Student: The target is dUTPase from Mycoplasmatota.

Target sequence: MNLKKIFEMQRELDKAIINRNDVDASNSKITQAEFDEMKLLATLVETAEFANEVQSFKYWKANKTVNREKALEEFADILHFIGSFAYKYNVEPDIEPLILSNNVNRQICLLFSTISSAINNLNKYVIAQMLAIALGVAKLLNYSEDEIIHWYYVKNKKNYERIKERY

Starting minibinder: MKMQIMRNKTGVTVVVTIKEDAEKAEEYLKKKFPEVHVLEIELPDEDTGKPISYFFLSVDIKDKTDKEADELKEKIAKDVEKLIKQ

This is the structural model for those sequences.
Amino acid sequence: MNLKKIFEMQRELDKAIINRNDVDASNSKITQAEFDEMKLLATLVETAEFANEVQSFKYWKANKTVNREKALEEFADILHFIGSFAYKYNVEPDIEPLILSNNVNRQICLLFSTISSAINNLNKYVIAQMLAIALGVAKLLNYSEDEIIHWYYVKNKKNYERIKERY
Amino acid sequence: MKMQIMRNKTGVTVVVTIKEDAEKAEEYLKKKFPEVHVLEIELPDEDTGKPISYFFLSVDIKDKTDKEADELKEKIAKDVEKLIKQ
Repeated sequence: MNLKKIFEMQRELDKAIINRNDVDASNSKITQAEFDEMKLLATLVETAEFANEVQSFKYWKANKTVNREKALEEFADILHFIGSFAYKYNVEPDIEPLILSNNVNRQICLLFSTISSAINNLNKYVIAQMLAIALGVAKLLNYSEDEIIHWYYVKNKKNYERIKERY
Repeated sequence: MKMQIMRNKTGVTVVVTIKEDAEKAEEYLKKKFPEVHVLEIELPDEDTGKPISYFFLSVDIKDKTDKEADELKEKIAKDVEKLIKQ
């Protein structure tokens, strides 16, 4: 899948977020390492919210009816944070999906483990692996490339609206 | 899982789950490429609960056409598969 448009849109959104943070003096002294750790933590949180919409881990539930659009919306939130790293680290945007397990719970756990490993070693290789594994989850759930791009666009617009409301 | 291999325009990644296979793949790649990046992710095996590792071995390739990148990916896959089977 070619993610070039997603990386470009995320770059522009990140500029808007950074400009707001430059006006907030409490954030002006955060180191790059602290900021990267905050973004990795946010990526883990969004991955958990996505898993919660997929519902496949909820062994106690008899009815696991999924809201597909809500799940795609949460998947787009994952791509916002990984896309931020990807453009910063010059990751090649043409990424092949990587499926390591046909069990969607296992594949999501592999995504969590890959993101967590980056806390100690953030680089272009681990970021590309996050994207490949995330696209592997999308393949298992039959998300089309058009659906992924569409819901990223919807969430990107919402994120710009949230920036304006906080002015 | 045997071996998986993926690429983009600037990189190839080999994925194996056996340490000996990862060592063979790393040695092969080090002869062909200036740097080899290795990431290991350990999880419990789905069937046994014992530790299993995923080894991701990545190399940079120069910018290539899709055809050239596919040919290089296929060559690496064939060569590594042959080494792993020994």

Tutor: All structures and binding effects here are computed; none are measured.

Student: The first trial makes the replacements L43A and E46Q. Binder L43 packs against target R106 and L110, while binder E46 hydrogen-bonds to target S101 and N103 and rests on R106. Do they enhance affinity, reduce it or leave it alone?

Tutor: They are predicted to be neutral, so the starting design remains the parent, the best so far. A43 only grazes its partners, and Q46 keeps the packing without the hydrogen bonds. The lost contacts seem dispensable.

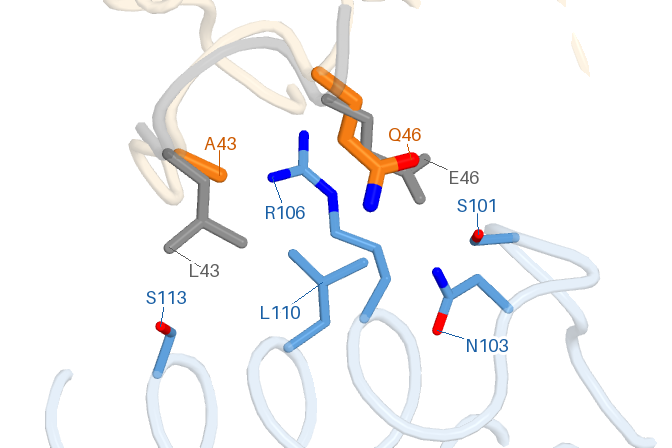
E46Q and L43A beside target S101, N103, R106 and L110, with old side chains gray, new ones orange and target residues blue. Only one of the repeated predictions is pictured each time, with dashes for its possible hydrogen bonds; some don't hold up in repeat predictions, and the text doesn't count them.

Student: Do M6L and F56H damage the interface? In the binder's sheet, M6 touches target E96, L98 and A132, and F56 touches target L98, L100 and Q129.

Tutor: Yes, predicted binding suffers. L6 keeps only L98, and H56 contacts only Q129, now with a hydrogen bond. Reduced cover of the target's hydrophobic residues is the likely cost.

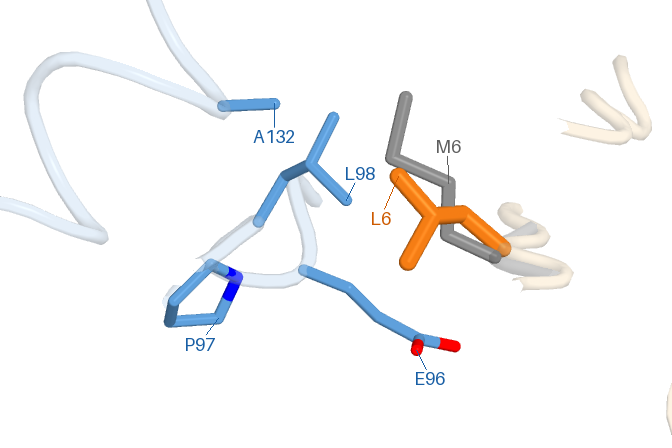
M6L near target E96, L98 and A132.

Student: Do E46D and D60S do anything to binding? Binder E46 bonds to target S101 and N103. Binder D60 forms a salt bridge with target K124, and hydrogen-bonds to and packs against target Y125.

Tutor: Yes, they weaken it greatly in the model. D46 trades its hydrogen bonds for a salt bridge to target R106, while S60 hardly reaches either partner. Since trial 1 tolerates losing those hydrogen bonds, I suspect the loss of D60.

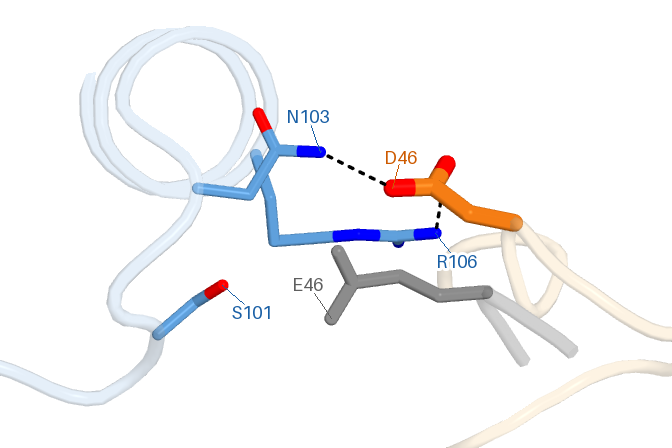
E46D near target S101, N103 and R106.

Student: How would you categorise L43Q with D60P? Binder L43 lies against target R106 and L110, and D60 against target K124 and Y125.

Tutor: Strongly affinity-reducing, by prediction. No reliable bound arrangement emerges, so the new contacts are unknown. Proline removes the charge and a backbone hydrogen-bond donor, which could disturb the binder's strand.

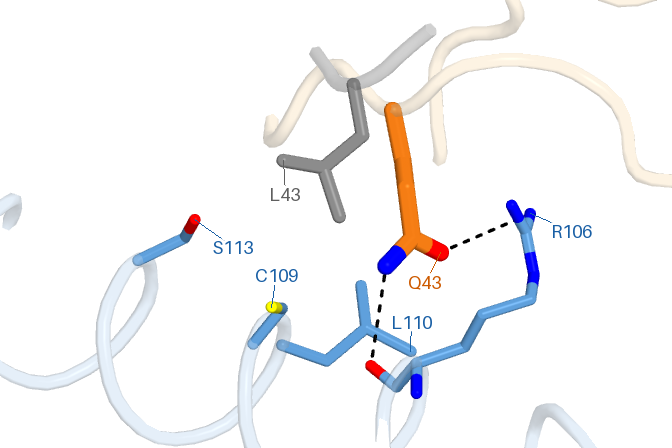
L43Q with target R106, L110 and S113.

Student: Is the interface harmed by H37D and E81D? Binder H37 hydrogen-bonds to target N123 and leans on Y125; binder E81, in a helix, has no lasting target contact.

Tutor: No, binding likely holds, and the parent stays. D37 preserves both interactions, and D81 remains uninvolved. Another polar residue can apparently do the histidine's job.

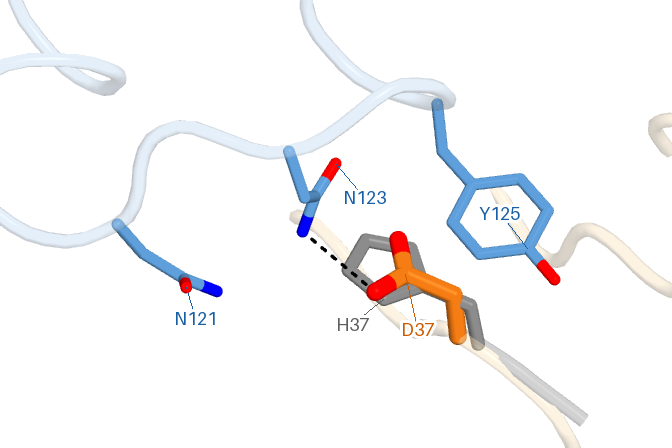
H37D beside target N121, N123 and Y125.

Student: Does binding change with E46D and F56G? Binder E46 meets target S101, N103 and R106, and F56 covers target L98, L100 and Q129.

Tutor: Yes, it is predicted to weaken sharply, and the binder's placement becomes uncertain. Glycine removes the whole ring and tends to destabilise strands. That is a plausible cause, though E46D has now appeared in two large setbacks.

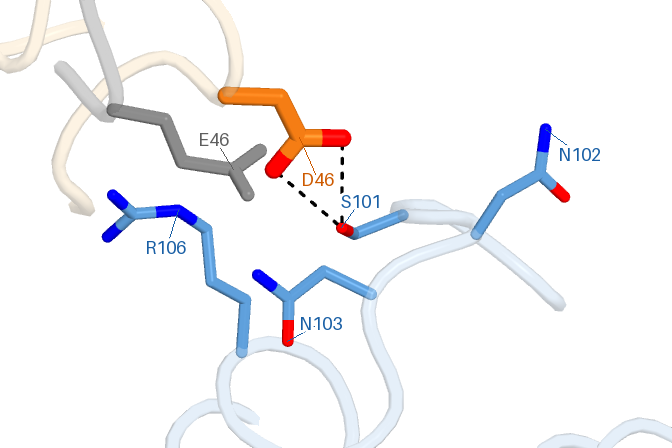
E46D with target S101, N102, N103 and R106.

Student: Which category fits S58T with D60Q? Both binder residues touch target Y125, and D60 also pairs with target K124.

Tutor: Affinity-reducing, in the model. T58 and Q60 both pack against Y125, but the salt bridge and hydrogen bond disappear. All three trials that remove D60 fare worse, suggesting that its charge matters, although each includes another replacement.

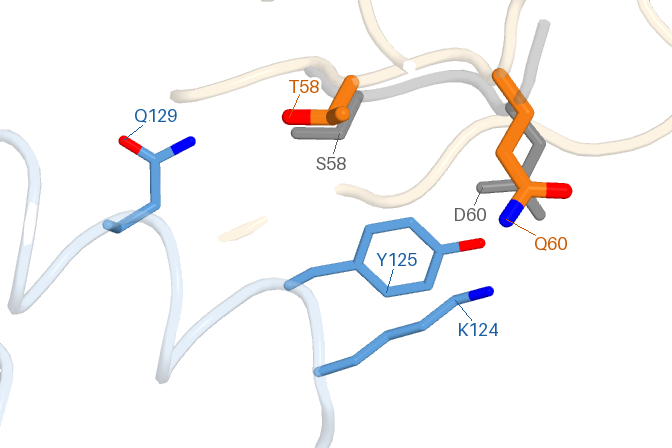
D60Q and S58T near target K124, Y125 and Q129.

Student: Would Y54F and F56Q hurt the interface? Binder Y54 sits on target L100 and L110, and F56 on target L98, L100 and Q129.

Tutor: Yes, binding likely suffers. F54 keeps both leucine contacts, whereas Q56 retains only Q129. Like histidine in trial 2, glutamine abandons the leucines, so position 56 probably needs hydrophobic bulk.

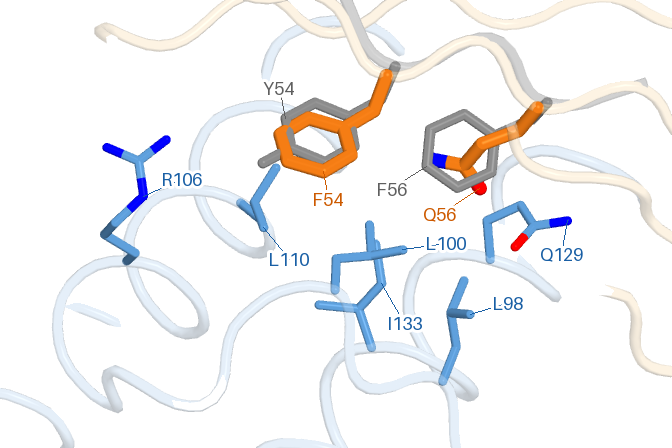
F56Q and Y54F among target L98, L100, L110 and Q129.

Student: Do H37F and S58F affect binding at all? Both old binder residues touch target Y125, and H37 hydrogen-bonds to target N123.

Tutor: Yes, they are predicted to strengthen it, and this design becomes the parent. F37 gives up the hydrogen bond but spreads across target N121, N123, Y125 and V126. F58 touches target Y125 and Q129. Broader packing probably helps, though either ring could be responsible.

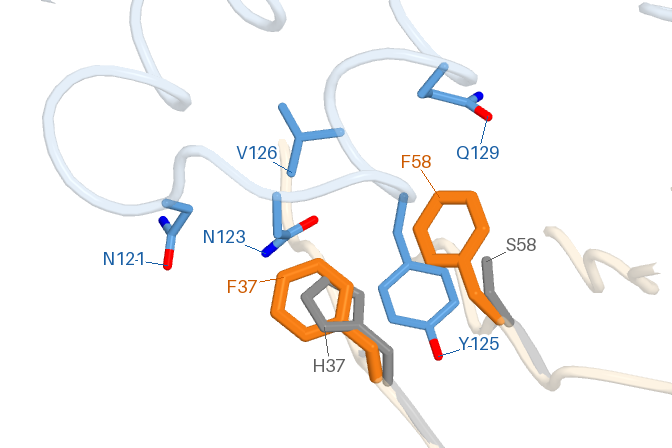
H37F and S58F near target N121, N123, Y125, V126 and Q129.

Student: How do you classify L39N with F58S? Binder L39 only brushes target S117 and V126, while F58 packs against target Y125 and Q129.

Tutor: Affinity-enhancing, by prediction, and both carry forward. N39 hydrogen-bonds to target S117 and Q129, and the restored S58 touches only Y125. An amide probably suits those polar neighbours better than a loosely packed leucine. The ring at 58 appears unnecessary alongside N39.

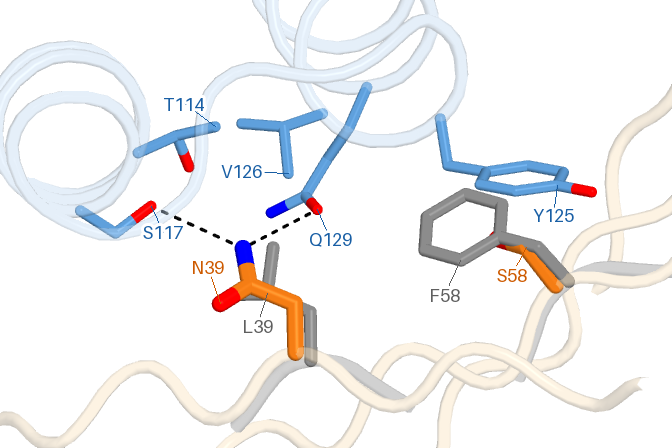
L39N and F58S near target S117, Y125, V126 and Q129.

Student: Do G11F and E81N damage the interface? Neither old binder residue makes a persistent contact with the target.

Tutor: No, they likely benefit binding, and both join the parent. F11, on the binder's second strand, reaches target Y125 and A128, while N81 makes no steady contact. Binder D60 loses Y125 but keeps its salt bridge. The added aromatic packing is the likelier source of the gain.

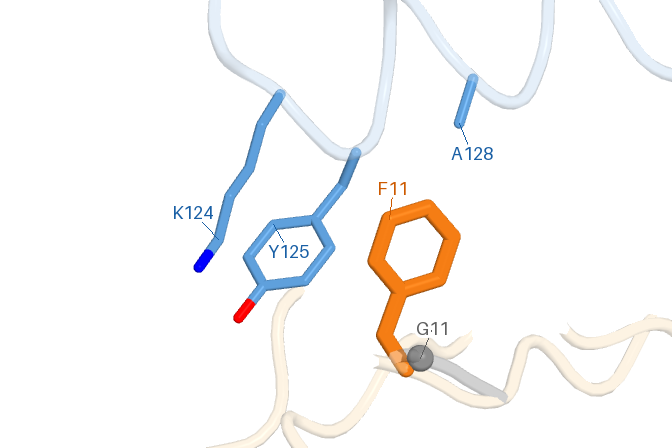
G11F beside target K124, Y125 and A128.

Student: Do I18G and F37E have any effect? Binder I18 is in a loop without regular target contact, and F37 covers target N121, N123, Y125 and V126.

Tutor: Yes, modelled binding weakens. E37 hydrogen-bonds to N123 and touches Y125, but loses N121 and V126; G18 adds no contact. Losing the ring's broad packing may explain it, though glycine could also loosen the binder.

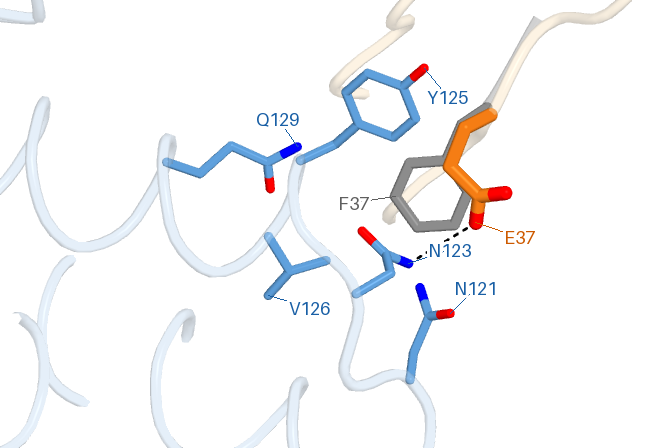
F37E near target N121, N123, Y125 and V126.

Student: Where does F37E fall when paired with D47E? Binder F37 covers that same patch, and the binder's loop residue D47 has no stable partner on the target.

Tutor: It is predicted to reduce affinity. E37 hydrogen-bonds to both target N121 and N123 but again loses V126, while E47 stays uninvolved. Since the acidic D37 could stand in for histidine, the cost is probably the missing phenylalanine more than the added charge.

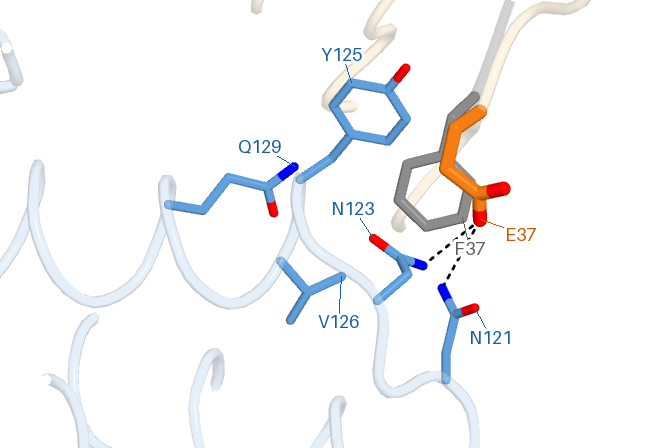
F37E with target N121, N123, Y125 and V126.

Student: Can you tell me whether V38I and K62E harm the interface? Binder V38 is in a strand and K62 in a loop, and neither consistently touches the target.

Tutor: Yes, predicted binding suffers badly. Neither new residue engages the target. Some contacts shift elsewhere, including the loss of a backbone hydrogen bond between binder R7 and target E96, but they don't clearly explain so large a drop.

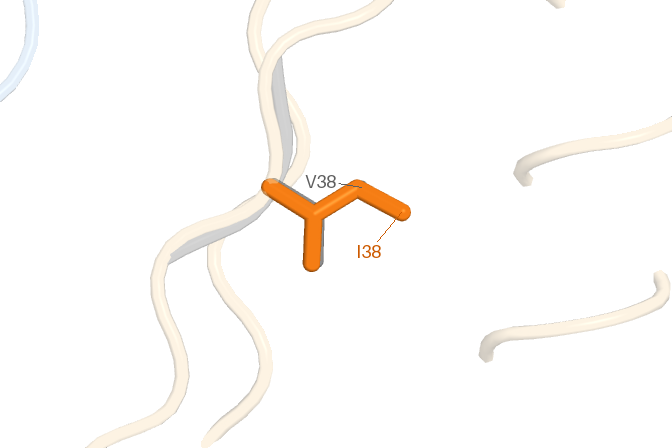
V38I, with no target residue close enough to be drawn.

Student: Do R7Y and F37E alter binding? Binder R7 holds target E96 through backbone hydrogen bonds, packing and a salt bridge. Binder F37 spans target N121, N123, Y125 and V126.

Tutor: Yes, they weaken it greatly in the prediction. Y7 has no steady target contact, and E37 keeps only Y125. The drop exceeds those in the other F37E trials, suggesting that the hold on E96 matters too.

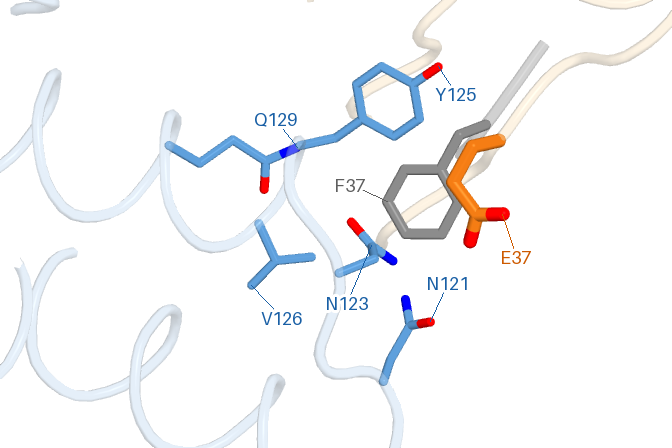
F37E alongside target N123, Y125, V126 and Q129.

Student: How would you categorise V38I with I84V? Neither binder V38 nor I84, in a helix, has a sustained target contact.

Tutor: Affinity-neutral, by prediction, so the parent stays. Neither new residue engages the target, although binder Y54 gains a hydrogen bond to target R106. With V38I tolerated here, K62E becomes the likelier cause of the drop in trial 14.

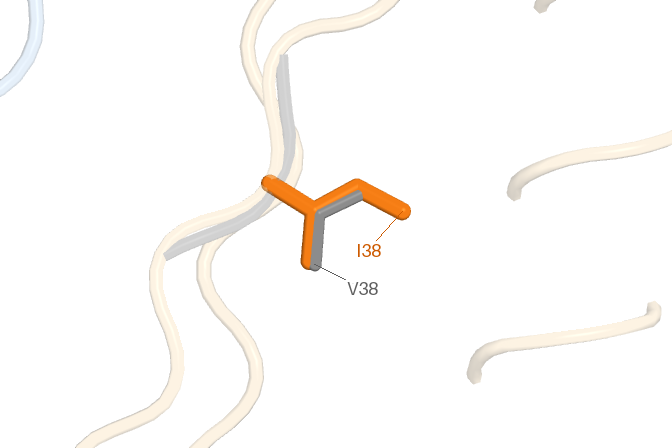
V38I on the binder, with no target residue near enough to show.

Student: Which design is best overall?

Tutor: The one from trial 11, carrying G11F, H37F, L39N and E81N. It is predicted to bind far better than the start, with a confidently modelled interface.

Final sequence: MKMQIMRNKTFVTVVVTIKEDAEKAEEYLKKKFPEVFVNEIELPDEDTGKPISYFFLSVDIKDKTDKEADELKEKIAKDVNKLIKQ

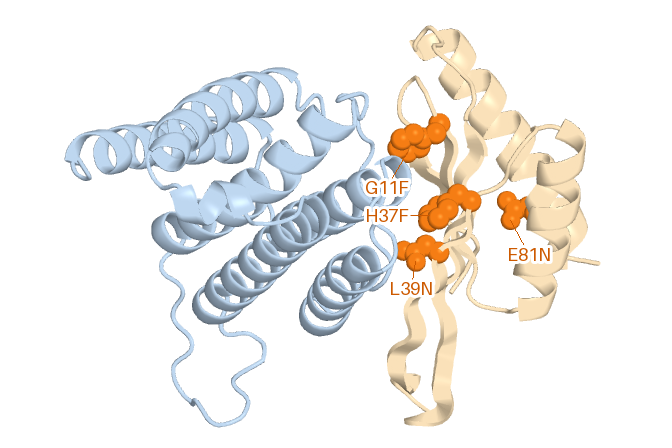
The whole final complex, with the target pale blue, the binder pale orange and side chains that differ from the start as orange spheres.

Student: What does this target want from a binder?

Tutor: The predictions favor a sheet with hydrophobic packing and a few well-placed polar partners, though paired replacements leave individual credit uncertain. They favor phenylalanines at binder positions 11 and 37, around target Y125, and at 56, against target L100, Q129 and I133. Binder M6 and Y54 extend the cover over the target's leucines.

Among polar residues, they favor asparagine at binder position 39 for target S117 and Q129, aspartate at 60 for target K124, and arginine at 7 for target E96. Serine suffices at 58, and binder positions 43 and 46 tolerate alanine and glutamine together.

They disfavor polar residues or glycine at binder position 56, trading F37 for glutamate, and removing D60 or R7. E46D and K62E also warrant caution, the latter showing that a residue without target contacts may still matter.